# Mutating a nanobody against a Serratia DUF4902 protein

The target, a DUF4902 domain-containing protein from Serratia: MNMTWLISFDIKTAGVETEKHLIVQADCLAMAEHGVKQMGATWWPELQQDEGEHWWCFDQGEVWFSAITLLEDVEFSILRGLGFLSLWQVSETPDGVIVRDEFGHCWQDYRR

The starting nanobody: EVQLVESGGGLVQAGGSLRLSCVASGIIRYYSNMAWYRQPPGNERDWVATILVSSTYYADSVKGRFTVSRDNAKNTLYLQMNSLEPEDTATYYCWDRYLKIWGQGTLVTVSS

The site spans target strands (S8, D10, E19 and W64 to L70), helical residues (L29, E33, K37 and E75) and the G52 to H54 loop. Numbering is sequential along each chain, with no antibody scheme. All structures and outcomes here are computed predictions, not measurements. Each round mutates the baseline, the best design so far.

## Round 1: N33Y

Binder N33, in CDR1, hydrogen-bonds to the backbone of target F65 and S66 and packs against S66. With N33Y, the complex is predicted to form about as readily. Tyrosine trades those contacts for packing and a hydrogen bond with target E53, which may compensate. The baseline stays.

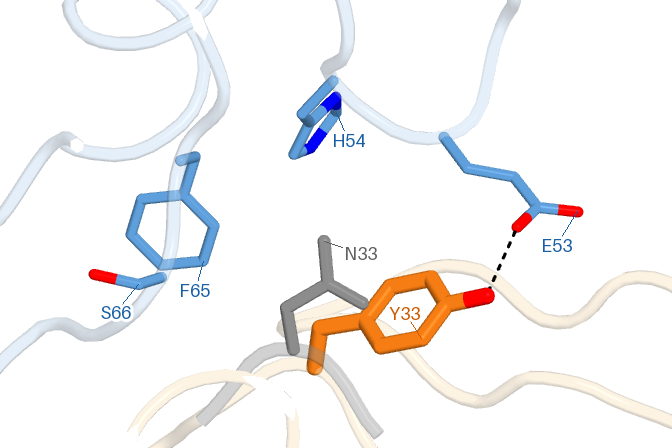
N33Y near target E53, F65 and S66, with the old side chain gray, the new one orange and target residues blue. The close-ups each come from a single predicted structure, whose polar contacts are dashed; only those that persist from model to model count as bonds in the text.

## Round 2: Y31P

Binder Y31, in CDR1, rests on target L29 and I68 and pairs its backbone with I68. Y31P, as modeled, appears to impair binding, and is dropped. No reliable pose emerges. Proline lacks an amide hydrogen and restricts the backbone, so it probably disrupts the pairing.

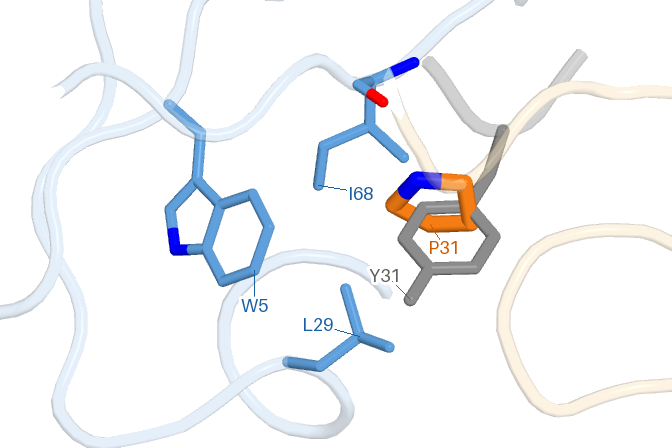
Y31P with target W5, L29 and I68.

## Round 3: L52I

Binder L52, in CDR2, lies against target H54 and F65. L52I leaves the predicted interaction essentially alone. Isoleucine, similarly sized and nonpolar, keeps both contacts and adds target E53, while binder S55 loses its hydrogen bond to target E33. The baseline stays.

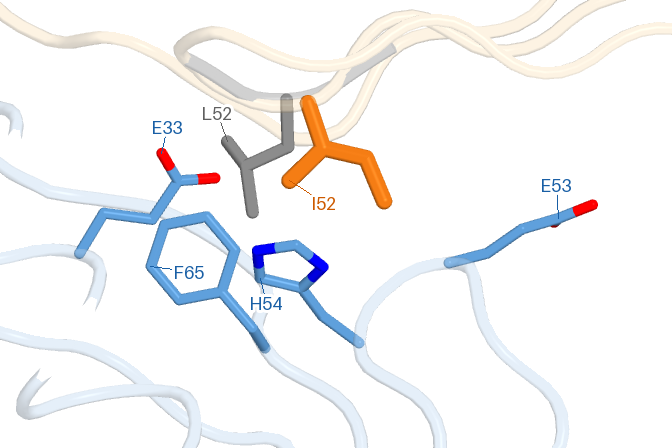
L52I with target E53, H54 and F65.

## Round 4: V53K

Binder V53, in CDR2, packs against target L29 and E33. With V53K, the complex is expected to form less readily, so valine stays. The model cannot place this variant confidently. Despite the nearby glutamate, a charged side chain may suit this partly nonpolar spot poorly.

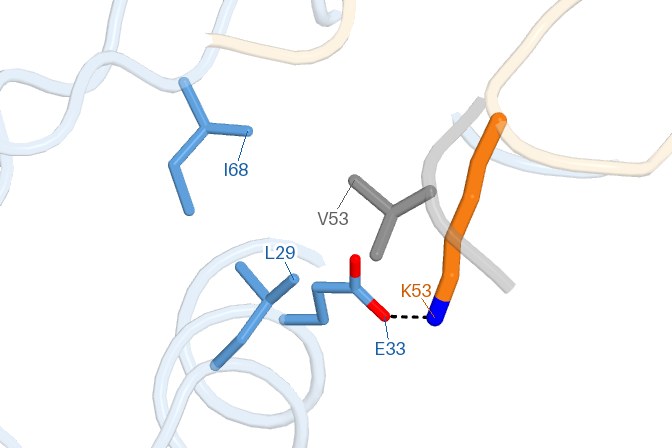
V53K with target L29, E33 and I68.

## Round 5: Y31I and L52F

Binder Y31 contacts target L29 and I68, and binder L52 contacts target H54 and F65. Modeled together, Y31I and L52F appear to enhance binding and become the baseline. I31 keeps only the backbone pairing with target I68, while F52 extends its packing to target S66, A67 and I68. The broader ring plausibly covers the strand better, though neither mutation is tested alone.

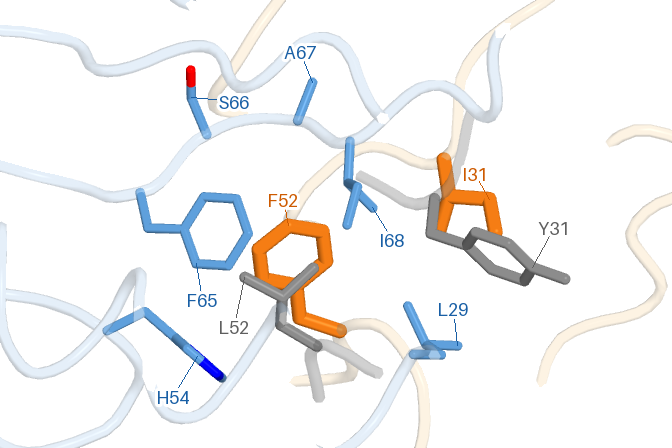
Y31I and L52F with target L29, H54 and F65 to I68.

## Round 6: R97Q

Binder R97, in CDR3, leans on target W64. R97Q makes little difference to the predicted interaction and is not kept. Glutamine retains W64, touches target S66 and hydrogen-bonds to target D10, while binder N33 and W47 lose contact with target E53. The positive charge seems dispensable.

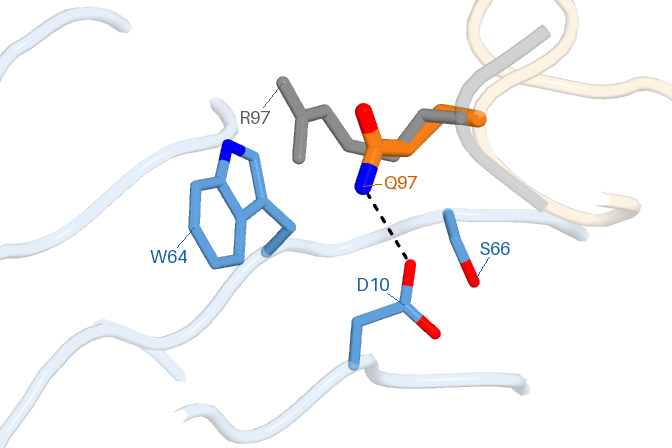
R97Q with target D10, W64 and S66.

## Round 7: S55G

Binder S55, in CDR2, now only grazes target E33 and H54. With S55G, the complex is predicted to form far less readily, and serine stays. No dependable pose is found. Such light contacts do not explain the loss, though glycine may loosen the loop.

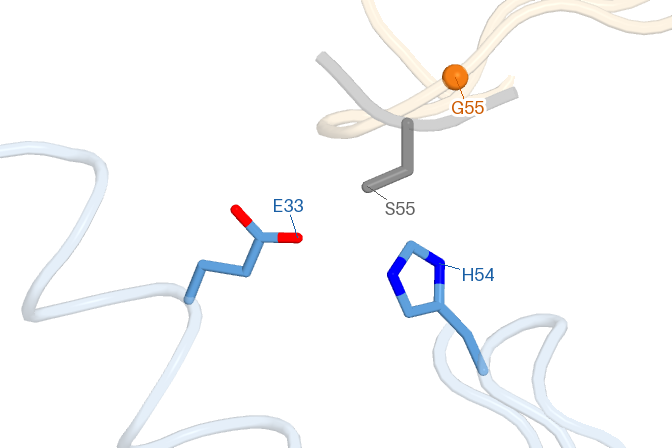
S55G with target E33 and H54.

## Round 8: F52Y and S54T

Binder F52 covers target H54 and F65 to I68, while binder S54 just brushes target E33. In the model, F52Y with S54T appears to impair binding, and both are dropped. T54 hydrogen-bonds to E33, but Y52 retains only H54. The tyrosine hydroxyl may fit poorly against the strand, although the two effects cannot be separated.

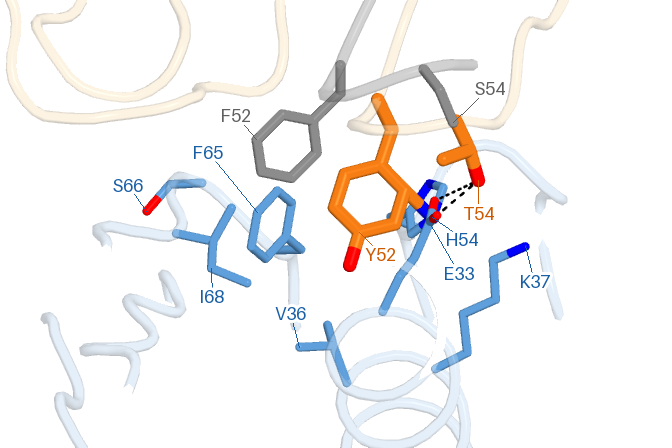
F52Y and S54T with target E33, H54, F65, S66 and I68.

## Round 9: T50S and K100H

Binder T50, in CDR2, touches target E53, and binder K100, in CDR3, forms salt bridges with target D10 and E19. T50S with K100H leaves the predicted interaction about the same. S50 has no steady contact, while H100 hydrogen-bonds to target D10 and E17, perhaps substituting for the salt bridges. Neither is kept.

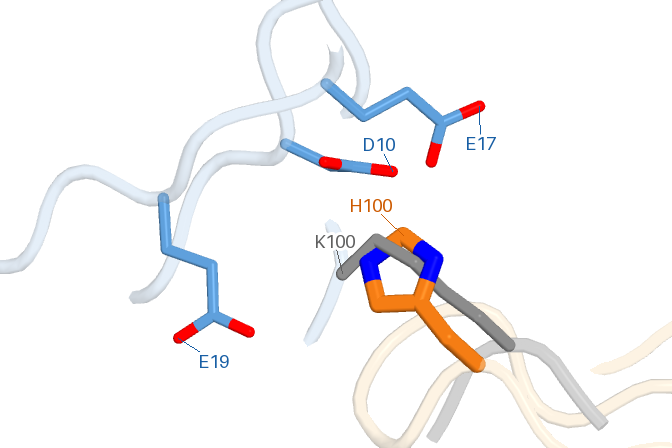
K100H with target D10, E17 and E19.

## Round 10: Y30V and V53Y

Binder Y30, in CDR1, sits on target A67, and binder V53 on target L29 and E33. With Y30V and V53Y, the complex is expected to form far less readily, and both are discarded. The pose is uncertain. Lost packing at 30, crowding at 53, or both could be responsible.

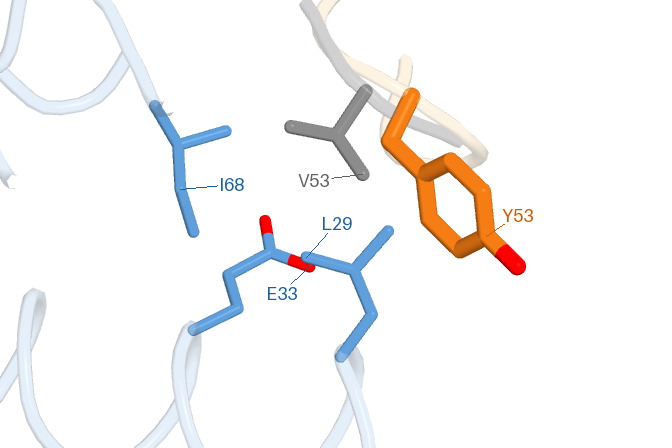
V53Y with target L29, E33 and I68.

## Round 11: T50S

Binder T50, which packs against target E53, now changes alone. Modeled this way, T50S appears to leave binding unaffected. Serine again makes no lasting contact, suggesting that the threonine methyl contributes little. The baseline stays.

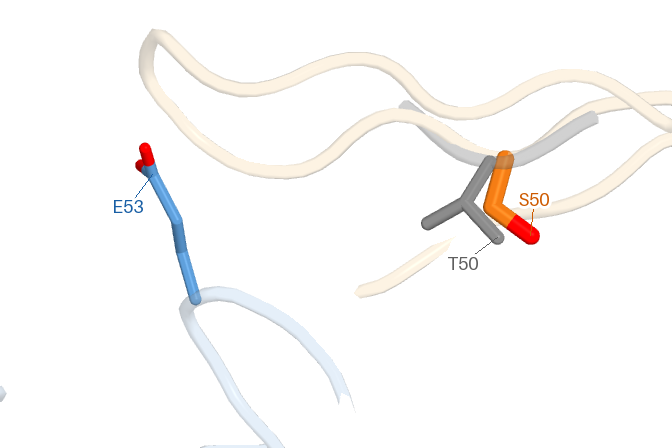
T50S with target E53.

## Round 12: R29S

Binder R29, in CDR1, packs against target T69, hydrogen-bonds to the L70 backbone and forms a salt bridge with E75. R29S weakens the predicted interaction, so arginine stays. Serine scarcely reaches T69 and L70, and probably lacks the length and charge this spot needs.

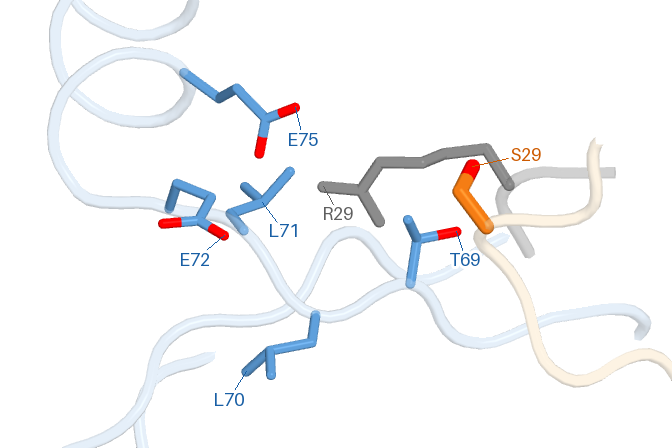
R29S with target T69, L70 and E75.

## Round 13: I31F

Binder I31 pairs its backbone with target I68. With I31F, the complex is predicted to form less readily, and isoleucine stays. Phenylalanine keeps the pairing and adds packing on target L29 and I68, but binder R29 leaves target T69 and binder Y30 shifts there from A67. A ring at 31 may displace its neighbors.

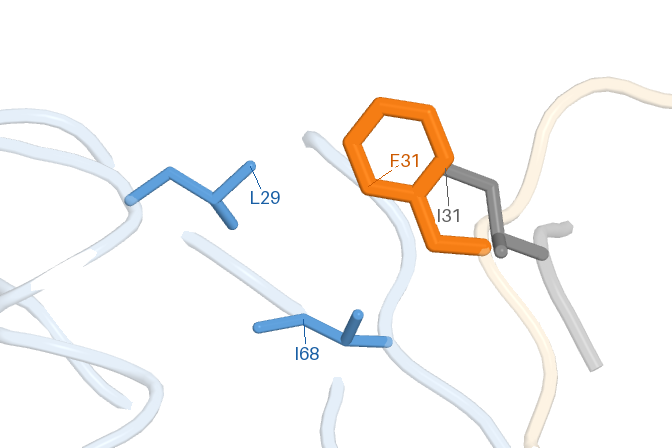
I31F with target L29 and I68.

## Round 14: V53L

Binder V53 still rests on target L29 and E33. V53L, as modeled, appears to enhance binding and joins the baseline. Leucine keeps E33 and exchanges L29 for target F65, while binder Y30 lets go of target A67. A slightly longer, uncharged aliphatic chain probably fits better between helix and strand.

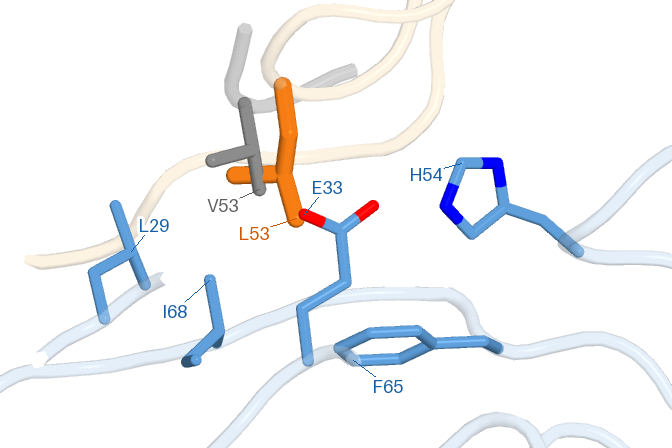
V53L with target L29, E33 and F65.

## Round 15: R97Q

Binder R97 still contacts target W64 in the updated baseline. R97Q leaves the predicted interaction roughly unchanged. This time glutamine gives up W64 and only hydrogen-bonds to target D10, apparently an even trade. Arginine stays.

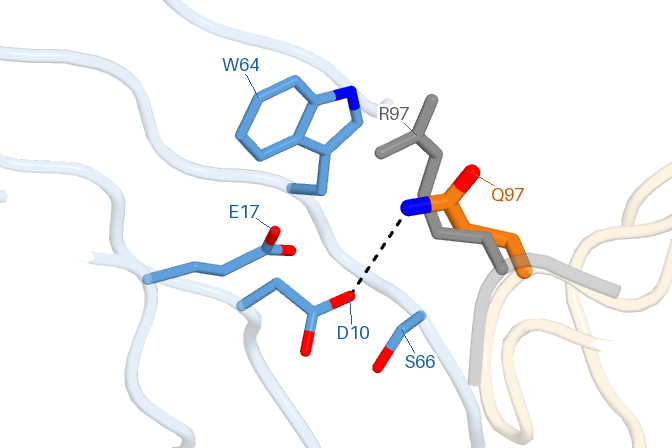
R97Q with target D10, W64 and S66.

## Round 16: N33H

Binder N33 hydrogen-bonds to the backbone of target F65 and S66 and packs against S66. With N33H, the complex is expected to form less readily, so asparagine stays. Histidine keeps the S66 backbone pairing but turns from F65 toward target E53 and H54. Tyrosine also lost F65, without penalty on the earlier baseline, so the contacts do not fully explain this result.

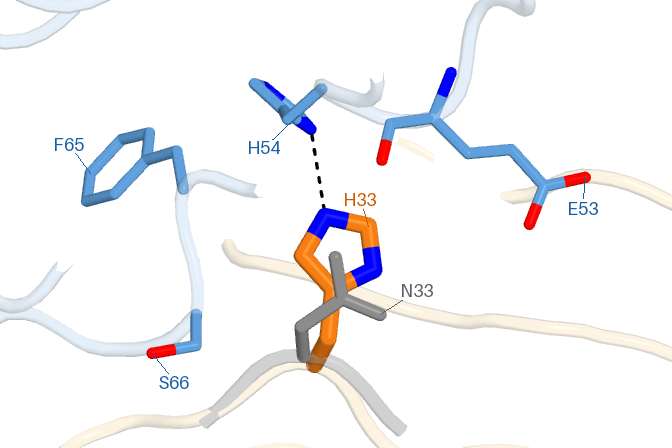
N33H with target E53, H54, F65 and S66.

## Round 17: Y57N

Binder Y57, in CDR2, packs against target G52 and hydrogen-bonds to the E53 backbone. In the model, Y57N appears to enhance binding, and it is kept. Asparagine hardly touches either residue, but binder L53 gains target L29 and I68, and binder S54 gains a hydrogen bond to target E33. Removing the ring may let CDR2 settle closer.

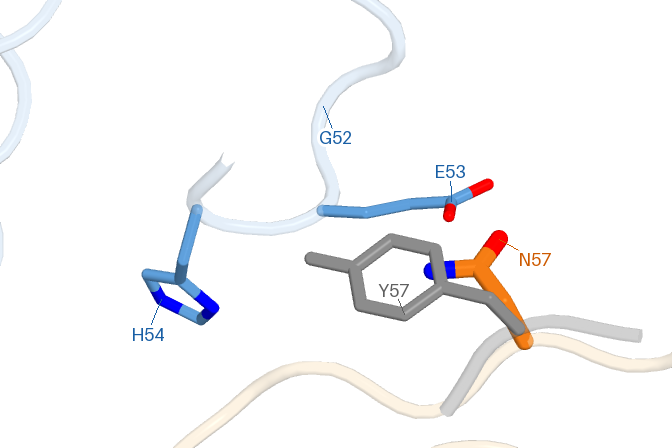
Y57N with target G52, E53 and H54.

## The final design

The best design carries Y31I, L52F, V53L and Y57N: EVQLVESGGGLVQAGGSLRLSCVASGIIRYISNMAWYRQPPGNERDWVATIFLSSTNYADSVKGRFTVSRDNAKNTLYLQMNSLEPEDTATYYCWDRYLKIWGQGTLVTVSS

It is predicted to bind far better than the start, with moderate confidence in the modeled interface.

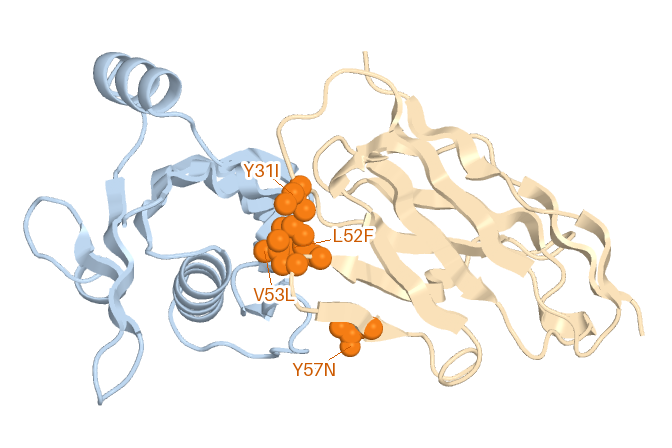
The final complex, with the target pale blue, the binder pale orange and mutated side chains as orange spheres.

## What this target wants

In CDR1, the predictions favor a long, positive side chain at binder 29, reaching target E75, and backbone pairing from 31 and 33 to target I68 and S66. Isoleucine suits 31 better than phenylalanine, and nothing tried at 33 beats asparagine.

In CDR2, they favor nonpolar F52 and L53 over target F65 and I68, with S54 hydrogen-bonding to target E33. Serine is preferred to glycine at 55, and asparagine to tyrosine at 57.

In CDR3, Y98 packs against target S8, S66 and A67 but is never varied. K100 meets the acidic target D10 and E19, where histidine also seems acceptable. Positions 50 and 97 tolerate the polar replacements tried.

The predictions argue against serine at 29, proline at 31, histidine at 33 and lysine at 53, and against the pairs F52Y with S54T and Y30V with V53Y. Added contacts alone do not ensure better predicted binding, since a bulky residue may cost its neighbors their fit.